# Mutating a minibinder against a DUF4123 domain

The binder covers an exposed strand near the target's C-terminus and a neighboring, largely hydrophobic helical patch. The target is a DUF4123 domain-containing protein from Xanthomonadales, possibly one domain of a longer chain.

Target sequence: MNRGAVGFLGRWFERQLQAEAGPCFALIDCARHPQLPALLTHAAVRAQSLFDGVEALRLQRYGAWVAPFPAHGELASIWFGNGGQGWREAWGWLFQSPAGIDELRRHFKKFLQVDLPQGGRAYWRFYDPRVICRVLPVMRQEQHEEFLGRLLRRVYCVDPALNTFYTVWPRESGLGQLLGSRPLDVHAQYLPAAA

Starting 86-residue minibinder: MISYEVTLDTDGLSDEEKEEAMKEFFRKHFKAIADFIKEEYGYDGEELDELEEIMDDDDVDLDEVEKVFEKLVDIFRNILDLKKKK

Modelled complex:
Amino acid sequence: MNRGAVGFLGRWFERQLQAEAGPCFALIDCARHPQLPALLTHAAVRAQSLFDGVEALRLQRYGAWVAPFPAHGELASIWFGNGGQGWREAWGWLFQSPAGIDELRRHFKKFLQVDLPQGGRAYWRFYDPRVICRVLPVMRQEQHEEFLGRLLRRVYCVDPALNTFYTVWPRESGLGQLLGSRPLDVHAQYLPAAA
Amino acid sequence: MISYEVTLDTDGLSDEEKEEAMKEFFRKHFKAIADFIKEEYGYDGEELDELEEIMDDDDVDLDEVEKVFEKLVDIFRNILDLKKKK
């Protein structure tokens, strides 16, 4: 990722988080990099796998994790380091929530498996930023109300192939109902080409 | 319901140059989403092929590009709801 894009994302992270939306967290696709399992199990990172028991033993290296993402934390430092490695390699996406990490983990676990149209079950890879960048803006109202709940107040993702930064927030249904307003707002912008 | 805001650096650009930049944004995102729904959901509807042809036309104006993009969004939204057959 070029220095201009990393600089923009760094300034955004430093200045543009919404204080009322709560702390920042990351959802991480551990399959994106062979060193992610070791990083995420490091005690200072405080990440939690979305898998339990036997699944956790087999899927930790290839599955989803949720982690705190504080501004001066070790995960954020590594994510922005090495030319924005976490952004460039699509390690995951960020969100703000007033909920604690245990509640967030329980919430996301509900969506790991979905029923297939032909029958059977599959893992849904919502934690992949390439999936969420393209799905979240087009969700039906009932889908995004269930997935975001009252837990996710702001979602931030980068699609590196499109050089695009997305900010997504759900509207409170009470405020927008009288205006026939949109249930989900999406802001998209290109990342800077060069510093 | 979806609301998109696009932020472009348009300082010094004419109205036609701004329009062309916006068309290019929608074309790029259209292609990425269309490829995604074909690959991830196996969608092979004739309607998508027709939309792709319109988007590939260099002479298409911004209003038409936006309408075609909205039709893609509707296709994708319907795919997302169909997890089971009745």
């Amino acid at each position: 990722m070029n220095r201009g894009a990393v600089g923009f994302l760094g300034r955004w992270f430093e200045r543009q988080l919404q204080a009322e939306a709560g702390p920042c967290f990351a959802l991480i696709d551990c399959a994106r990099h062979p060193q992610l399992p070791a990083l995420l199990t490091h005690a200072a990172v405080r990440a939690q796998s979305l898998f339990d028991g036997v699944e956790a033993l087999r899927l930790q290296r290839y599955g989803a994790w949720v982690a705190p993402f504080p501004a001066h934390g070790e995960l954020a430092s590594i994510w922005f380091g090495n030319g924005g490695q976490g952004w460039r390699e699509a390690w995951g996406w960020l969100f703000q929530s007033p909920a604690g990490i245990d509640e967030l983990r329980r919430h996301f676990k509900k969506f790991l498996q979905v029923d297939l149209p032909q029958g059977g079950r599959a893992y849904w890879r919502f934690y992949d930023p390439r999936v969420i960048c393209r799905v979240l803006p087009v969700m039906r109202q009932e889908q995004h109300e269930e997935f975001l709940g009252r837990l996710l107040r702001r979602v931030y993702c980068v699609d590196p192939a499109l050089n695009t930064f997305y900010t997504v927030w759900p509207r409170e249904s009470g405020l927008g109902q009288l205006l026939g307003s949109r249930p989900l707002d999406v802001h998209a912008q290109y990342l800077p080409a060069a510093a | 319901m979806i609301s998109y805001e696009v932020t472009l650096d348009t300082d010094g650009l004419s109205d036609e140059e701004k329009e062309e930049a916006m068309k290019e944004f929608f074309r790029k995102h259209f292609k990425a989403i269309a490829d995604f729904i074909k690959e991830e959901y196996g969608y092979d509807g004739e309607e998508l092929d027709e939309l792709e042809e319109i988007m590939d036309d260099d002479d298409v104006d911004l209003d038409e590009v936006e309408k075609v993009f909205e039709k893609l969004v509707d296709i994708f939204r319907n795919i997302l709801d169909l997890k089971k057959k009745k």

The binder's first strand pairs with target Val186 and Ala188, while its first and third helices cover target Leu162, Val131, Arg134, Val135 and Val138. All structures and outcomes here come from comparing computed predictions, not from measurement. Each mutant is built on the best design so far, the parent, and mutated positions always belong to the binder.

## Mutant 1

Methionine in place of Asp9, with glycine in place of Lys86, gives a predicted affinity gain. Neither old residue holds a steady contact. Met9, just past the binder's strand, packs against target Phe8, Leu9, Gln189, Tyr190 and Leu191. Its backbone and that of binder Thr7 now hydrogen-bond with target Tyr190, extending the strand pairing. Gly86 only grazes the target, so methionine is the likelier contributor, though it is not tested alone. Both mutations carry forward.

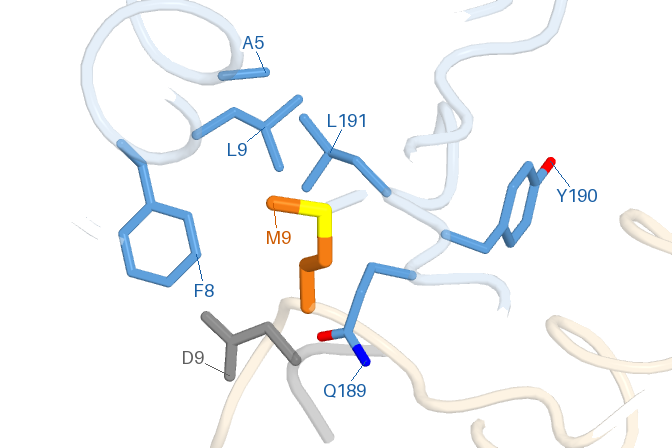
Methionine (orange) in place of Asp9 (gray, overlaid on the new pose), with target residues including Phe8, Leu9 and Tyr190 in blue. Only one of the repeated predictions is pictured each time, with dashes for its possible hydrogen bonds; the text counts only contacts that most of the models share.

## Mutant 2

For tyrosine in place of Ala32 and valine in place of Arg77, the predicted binding verdict is strongly unfavorable. No reliable complex emerges. In the parent, Ala32 rests on target Leu162, and Arg77 hydrogen-bonds to the backbone of target Val138. Tyrosine may be too bulky, and valine cannot make that side-chain bond.

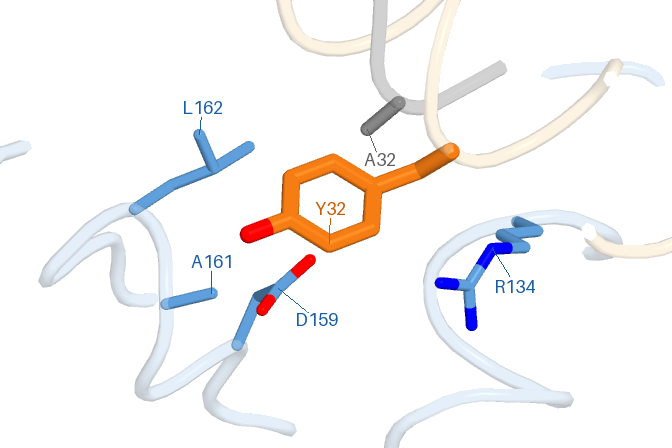
Tyrosine in place of Ala32, near target Arg134 and Leu162.

## Mutant 3

By the model's reckoning, phenylalanine in place of Ile2, tyrosine in place of Phe36 and tryptophan in place of Asp81 leave binding about equal to the parent's. Phe2 trades target Met139 and Leu184 for His144, Tyr36 loses target Val135, and Trp81 gives up a salt bridge with target Arg140. These changes may offset one another or matter little. The parent stays.

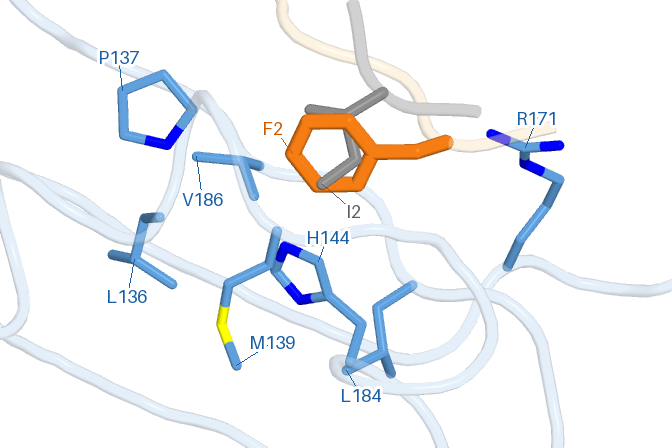
Phenylalanine in place of Ile2, among target Pro137, His144 and Val186.

## Mutant 4

Asparagine in place of Phe25, with glutamine in place of Ile33, brings a large predicted affinity loss. The binder's placement becomes uncertain. Both mutations make the first helix more polar, removing the ring that covers target Ala188 and Tyr190 and an isoleucine that only brushes the target and may support the binder's core.

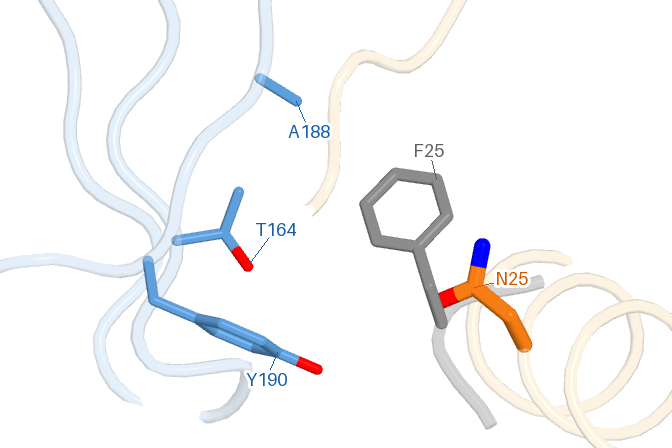
Asparagine in place of Phe25, near target Ala188 and Tyr190.

## Mutant 5

With phenylalanine in place of Tyr4, methionine in place of Ala32 and serine in place of Leu82, the binding forecast is strongly unfavorable. The model cannot settle on a pose. In the parent, Tyr4 lies against target Pro137, Tyr166 and Val186, while Leu82 is peripheral. Enlarging Ala32 again accompanies a large loss, which suggests crowding at target Leu162, but the missing hydroxyl could also matter.

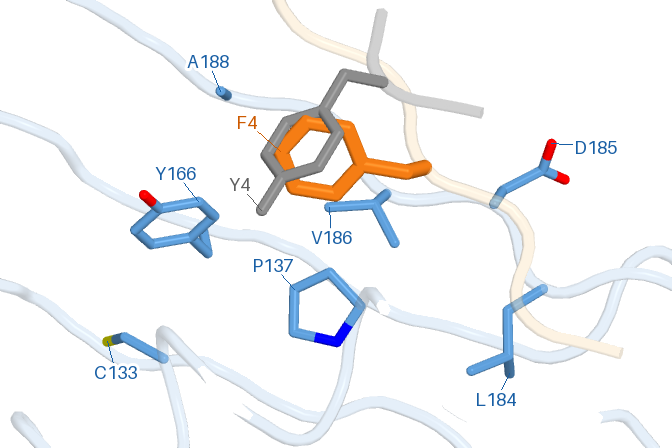
Phenylalanine in place of Tyr4, overlaid on the parent's pose near target Pro137, Tyr166 and Val186.

## Mutant 6

The model rates aspartate in place of Met1, asparagine in place of Ser3 and aspartate in place of Thr10 as a stronger binder than the parent. Met1 and Ser3 make only glancing contact. Now Asp1 pairs backbone to backbone with target Leu184, and Asn3 pairs with Leu184 and Val186 and hydrogen-bonds to target Asp185. Asp10 loses threonine's contact with target Ala195. Fuller strand pairing plausibly explains the gain, and all three mutations carry forward.

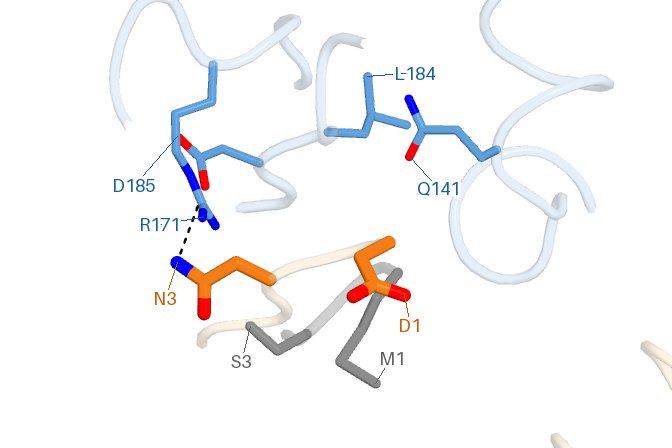
Asparagine in place of Ser3 and aspartate in place of Met1, beside target Gln141, Leu184 and Asp185.

## Mutant 7

Arginine in place of Glu24 gives a predicted affinity loss. Glu24, on the first helix, packs against target Tyr190 and hydrogen-bonds to it, whereas arginine merely skims Tyr190 and Pro192. A carboxylate readily accepts a bond from a tyrosine hydroxyl, and arginine, a donor, is probably a poor substitute.

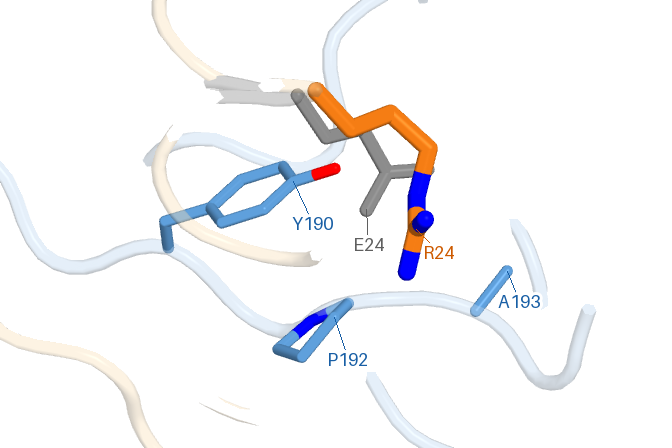
Arginine in place of Glu24, near target Tyr190 and Pro192.

## Mutant 8

For tryptophan in place of His29, tyrosine in place of Ala32 and aspartate in place of Asn78, the computed verdict on binding is strongly unfavorable. No dependable pose is found. In the parent, His29 hydrogen-bonds to target Thr164 and Tyr166, and Asn78 to target Arg140. Two large rings beside target Leu162 may overcrowd the site, though no single mutation can be blamed.

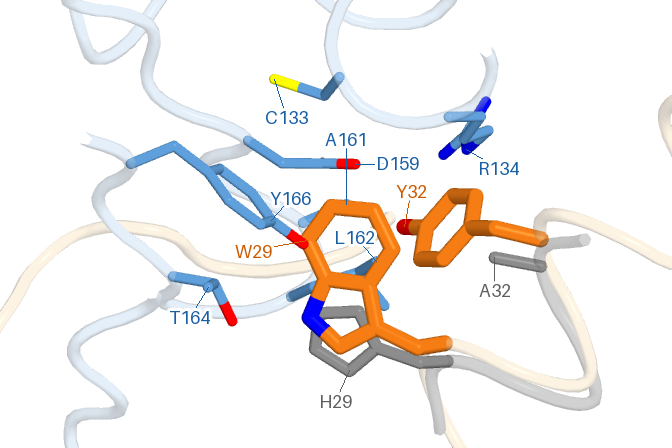
Tryptophan in place of His29 and tyrosine in place of Ala32, overlaid on the parent's pose near target Leu162, Thr164 and Tyr166.

## Mutant 9

By the model's reckoning, phenylalanine in place of Leu80 binds more strongly than the parent. Just past the third helix, leucine reaches only target Val135, while the ring also covers Val138 and Gln143. Binder Arg77 shifts its hydrogen bond from the backbone of target Val138 to that of Pro137. The broader side chain seems to fill this helical patch better, and it carries forward.

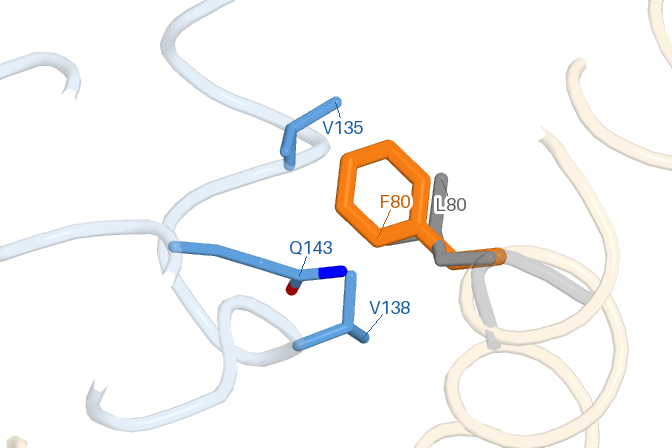
Phenylalanine in place of Leu80, against target Val135, Val138 and Gln143.

## Mutant 10

Tryptophan in place of Ile2, arginine in place of Glu24 and tyrosine in place of Phe25 bring a large predicted affinity loss. The docking becomes unreliable. Arg24 is already unfavorable alone, and the added bulk may disturb Ile2's seat on target Met139 and Leu184 or Phe25's on target Ala188 and Tyr190.

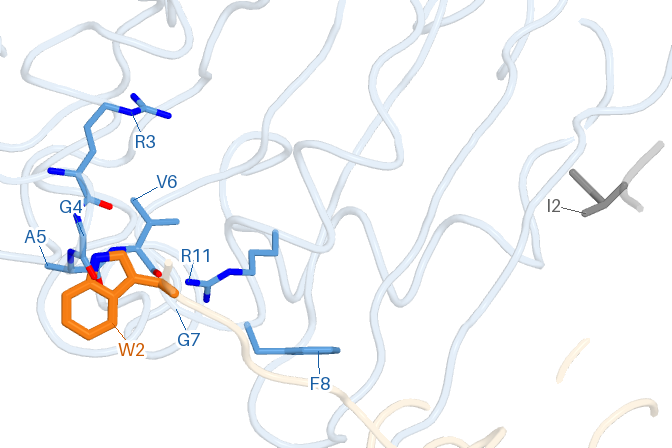
Tryptophan in place of Ile2, overlaid on the parent's pose, with target Arg3, Phe8 and Arg11.

## Mutant 11

With glutamine in place of Glu24 and lysine in place of Leu82, the predicted binding verdict is unfavorable. Gln24 keeps the packing and hydrogen bond with target Tyr190 and adds a bond to the backbone of target Ala193. Lys82 grazes target Pro117, where leucine has no steady partner. The contacts do not explain this loss.

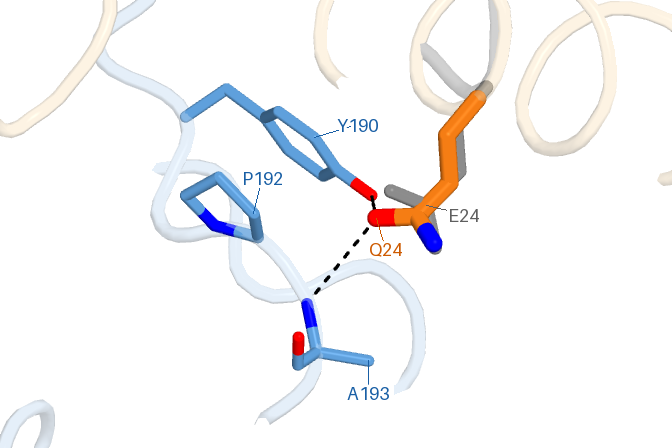
Glutamine in place of Glu24, beside target Tyr190 and Ala193.

## Mutant 12

The model rates glutamate in place of Thr7, with glutamine in place of Ala21, as a far weaker binder than the parent. Glu7 still hydrogen-bonds to target His187 but loses the backbone bond with Tyr190. Gln21 leaves target Pro192, and binder Leu8 slips off Tyr190. This end of the pairing appears to fray, perhaps because threonine suits a strand better and alanine fits closer to the proline.

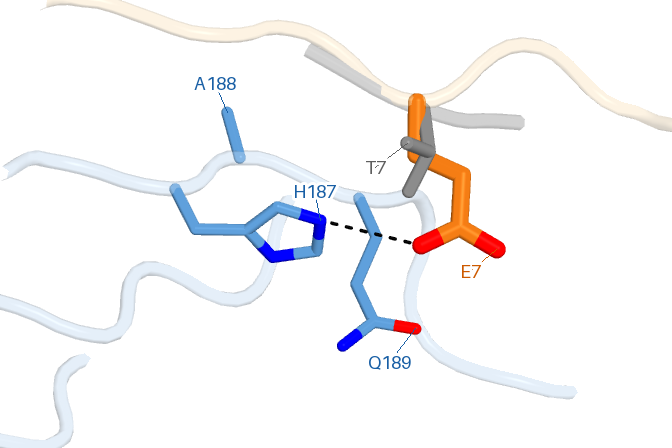
Glutamate in place of Thr7, along target His187, Ala188 and Gln189.

## Mutant 13

Tyrosine in place of Phe36, serine in place of Arg77 and methionine in place of Lys85 give a large predicted affinity loss. Tyr36 trades target Arg134 for Val135, and Met85 finds target Lys110. Ser77 bonds to target Arg140 but gives up Pro137 and Val138, which binder Val73 and Phe80, respectively, also release. Since Tyr36 appears in neutral mutant 3, a loosened third helix is the likelier cause.

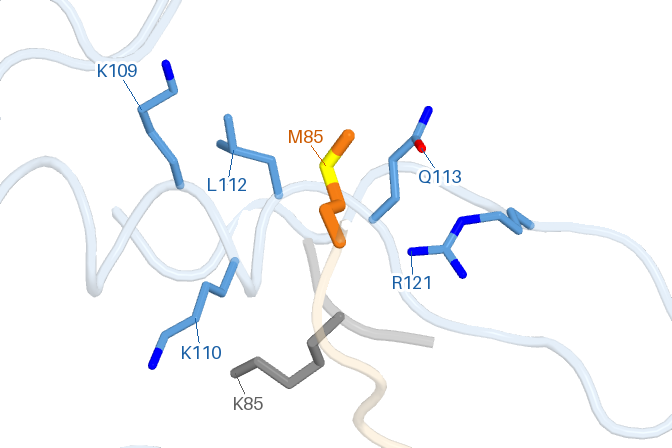
Methionine in place of Lys85, near target Lys109 and Lys110, with the old binder overlaid on the new pose.

## Mutant 14

For leucine in place of Ala21 and valine in place of Glu24, the binding forecast is strongly unfavorable. Leu21 still packs on target Pro192, but Val24 cannot supply glutamate's hydrogen bond and hardly reaches target Tyr190. Binder Arg77 also sits close to the like-charged target Arg140. Either change in contacts may contribute.

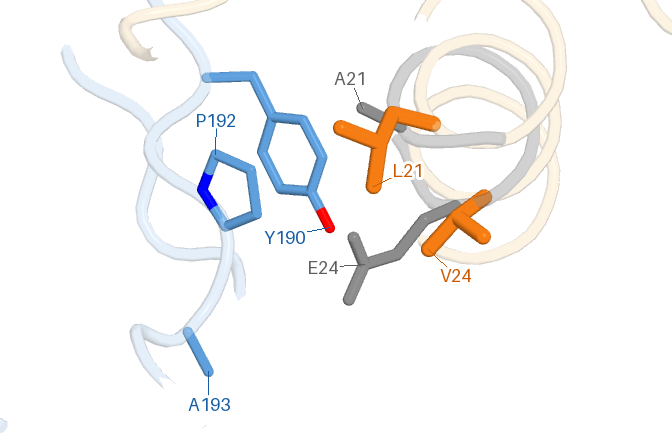
Valine in place of Glu24 and leucine in place of Ala21, near target Tyr190 and Pro192.

## Mutant 15

By the model's reckoning, valine in place of Ile2, with proline in place of Gly86, binds more strongly than the parent. Val2 keeps target Leu184 and exchanges Met139 for Pro137 and Val186. Pro86 only brushes target Pro117. Valine may nest better beside the paired strands, or proline may steady the binder's tail. Both mutations carry forward.

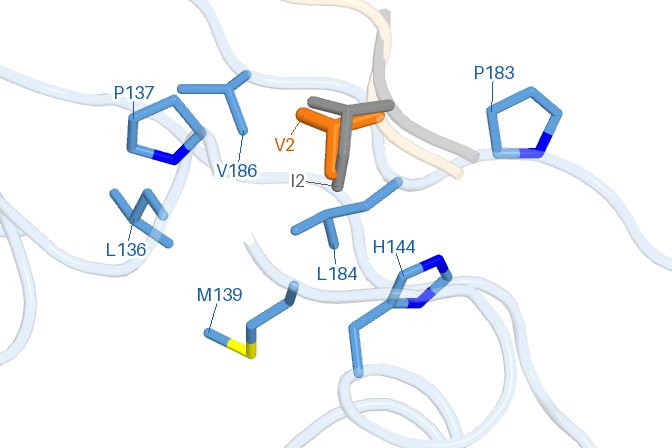
Valine in place of Ile2, among target Pro137, Leu184 and Val186.

## Mutant 16

Glutamate in place of Asp1, asparagine in place of Tyr4 and isoleucine in place of Lys85 bring a large predicted affinity loss. The model offers no trustworthy pose. In the parent, Asp1 hydrogen-bonds with target Gln141, His144 and Leu184, and Lys85 now pairs with the backbone of target Asp115. Removing Tyr4's ring from target Pro137, Tyr166 and Val186 is a plausible cause, but it is not isolated.

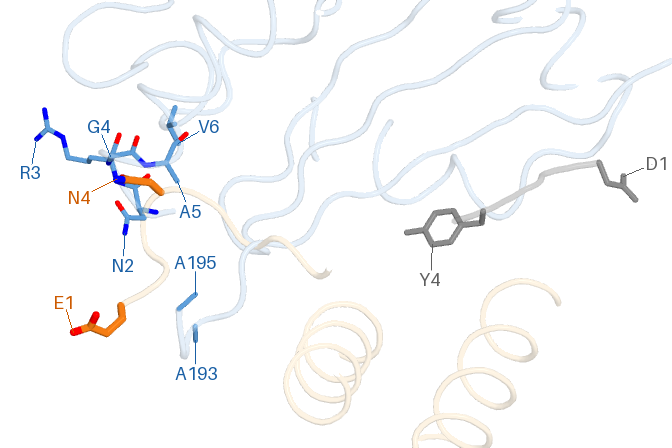
Glutamate in place of Asp1 and asparagine in place of Tyr4, overlaid on the parent's pose, with target Asn2, Arg3 and Ala193.

## Mutant 17

For lysine in place of Leu82, the predicted binding verdict is unfavorable. In this parent, Leu82 nestles against target Trp124, Gln143, Glu146 and Phe147. Lysine leaves that site and only skims target Pro117, and a regained salt bridge between binder Asp81 and target Arg140 does not compensate. The aromatic site probably prefers a nonpolar partner.

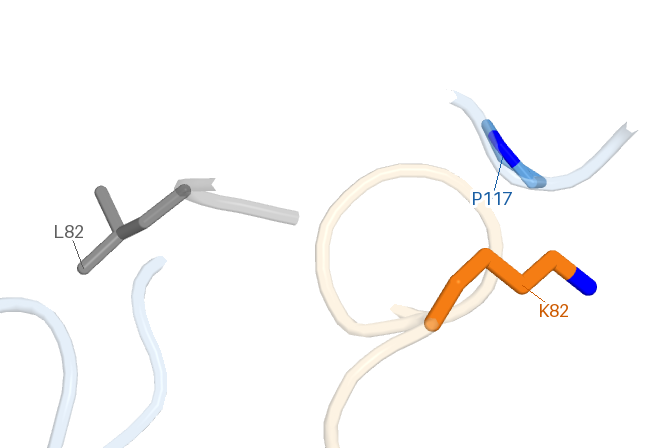
Lysine in place of Leu82, near target Pro117, with the old binder overlaid on the new pose.

## What this target wants

The best design is mutant 15, predicted to bind far better than the start and modelled with a confident interface. Its changes are Asp1, Val2, Asn3, Met9, Asp10, Phe80 and Pro86.

Final sequence: DVNYEVTLMDDGLSDEEKEEAMKEFFRKHFKAIADFIKEEYGYDGEELDELEEIMDDDDVDLDEVEKVFEKLVDIFRNIFDLKKKP

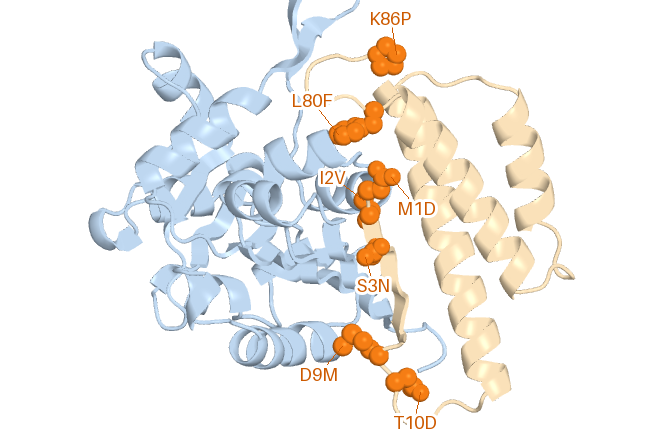
The final complex, with the target pale blue, the binder pale orange and side chains that differ from the start as orange spheres.

The predictions favor extended backbone pairing along target Leu184 to Tyr190. On the binder, this goes with polar Asp1, Asn3 and Thr7, compact Val2, aromatic Tyr4 and hydrophobic Met9, although none of these is tested alone.

On the binder's first helix, they favor keeping Glu24 and Phe25 against target Tyr190, His29 bonded to target Thr164 and Tyr166, and small alanines at 21 and 32. Over the target's helical patch, they favor the long reach of binder Arg77, an aromatic ring at 80 and a nonpolar leucine at 82.

The clearest mutations to avoid are arginine at 24 and lysine at 82, each predicted to weaken binding alone. Enlarging Ala21 or Ala32, shortening Arg77 and replacing Tyr4, Thr7 or Phe25 also look risky, though that evidence comes only from combined mutations.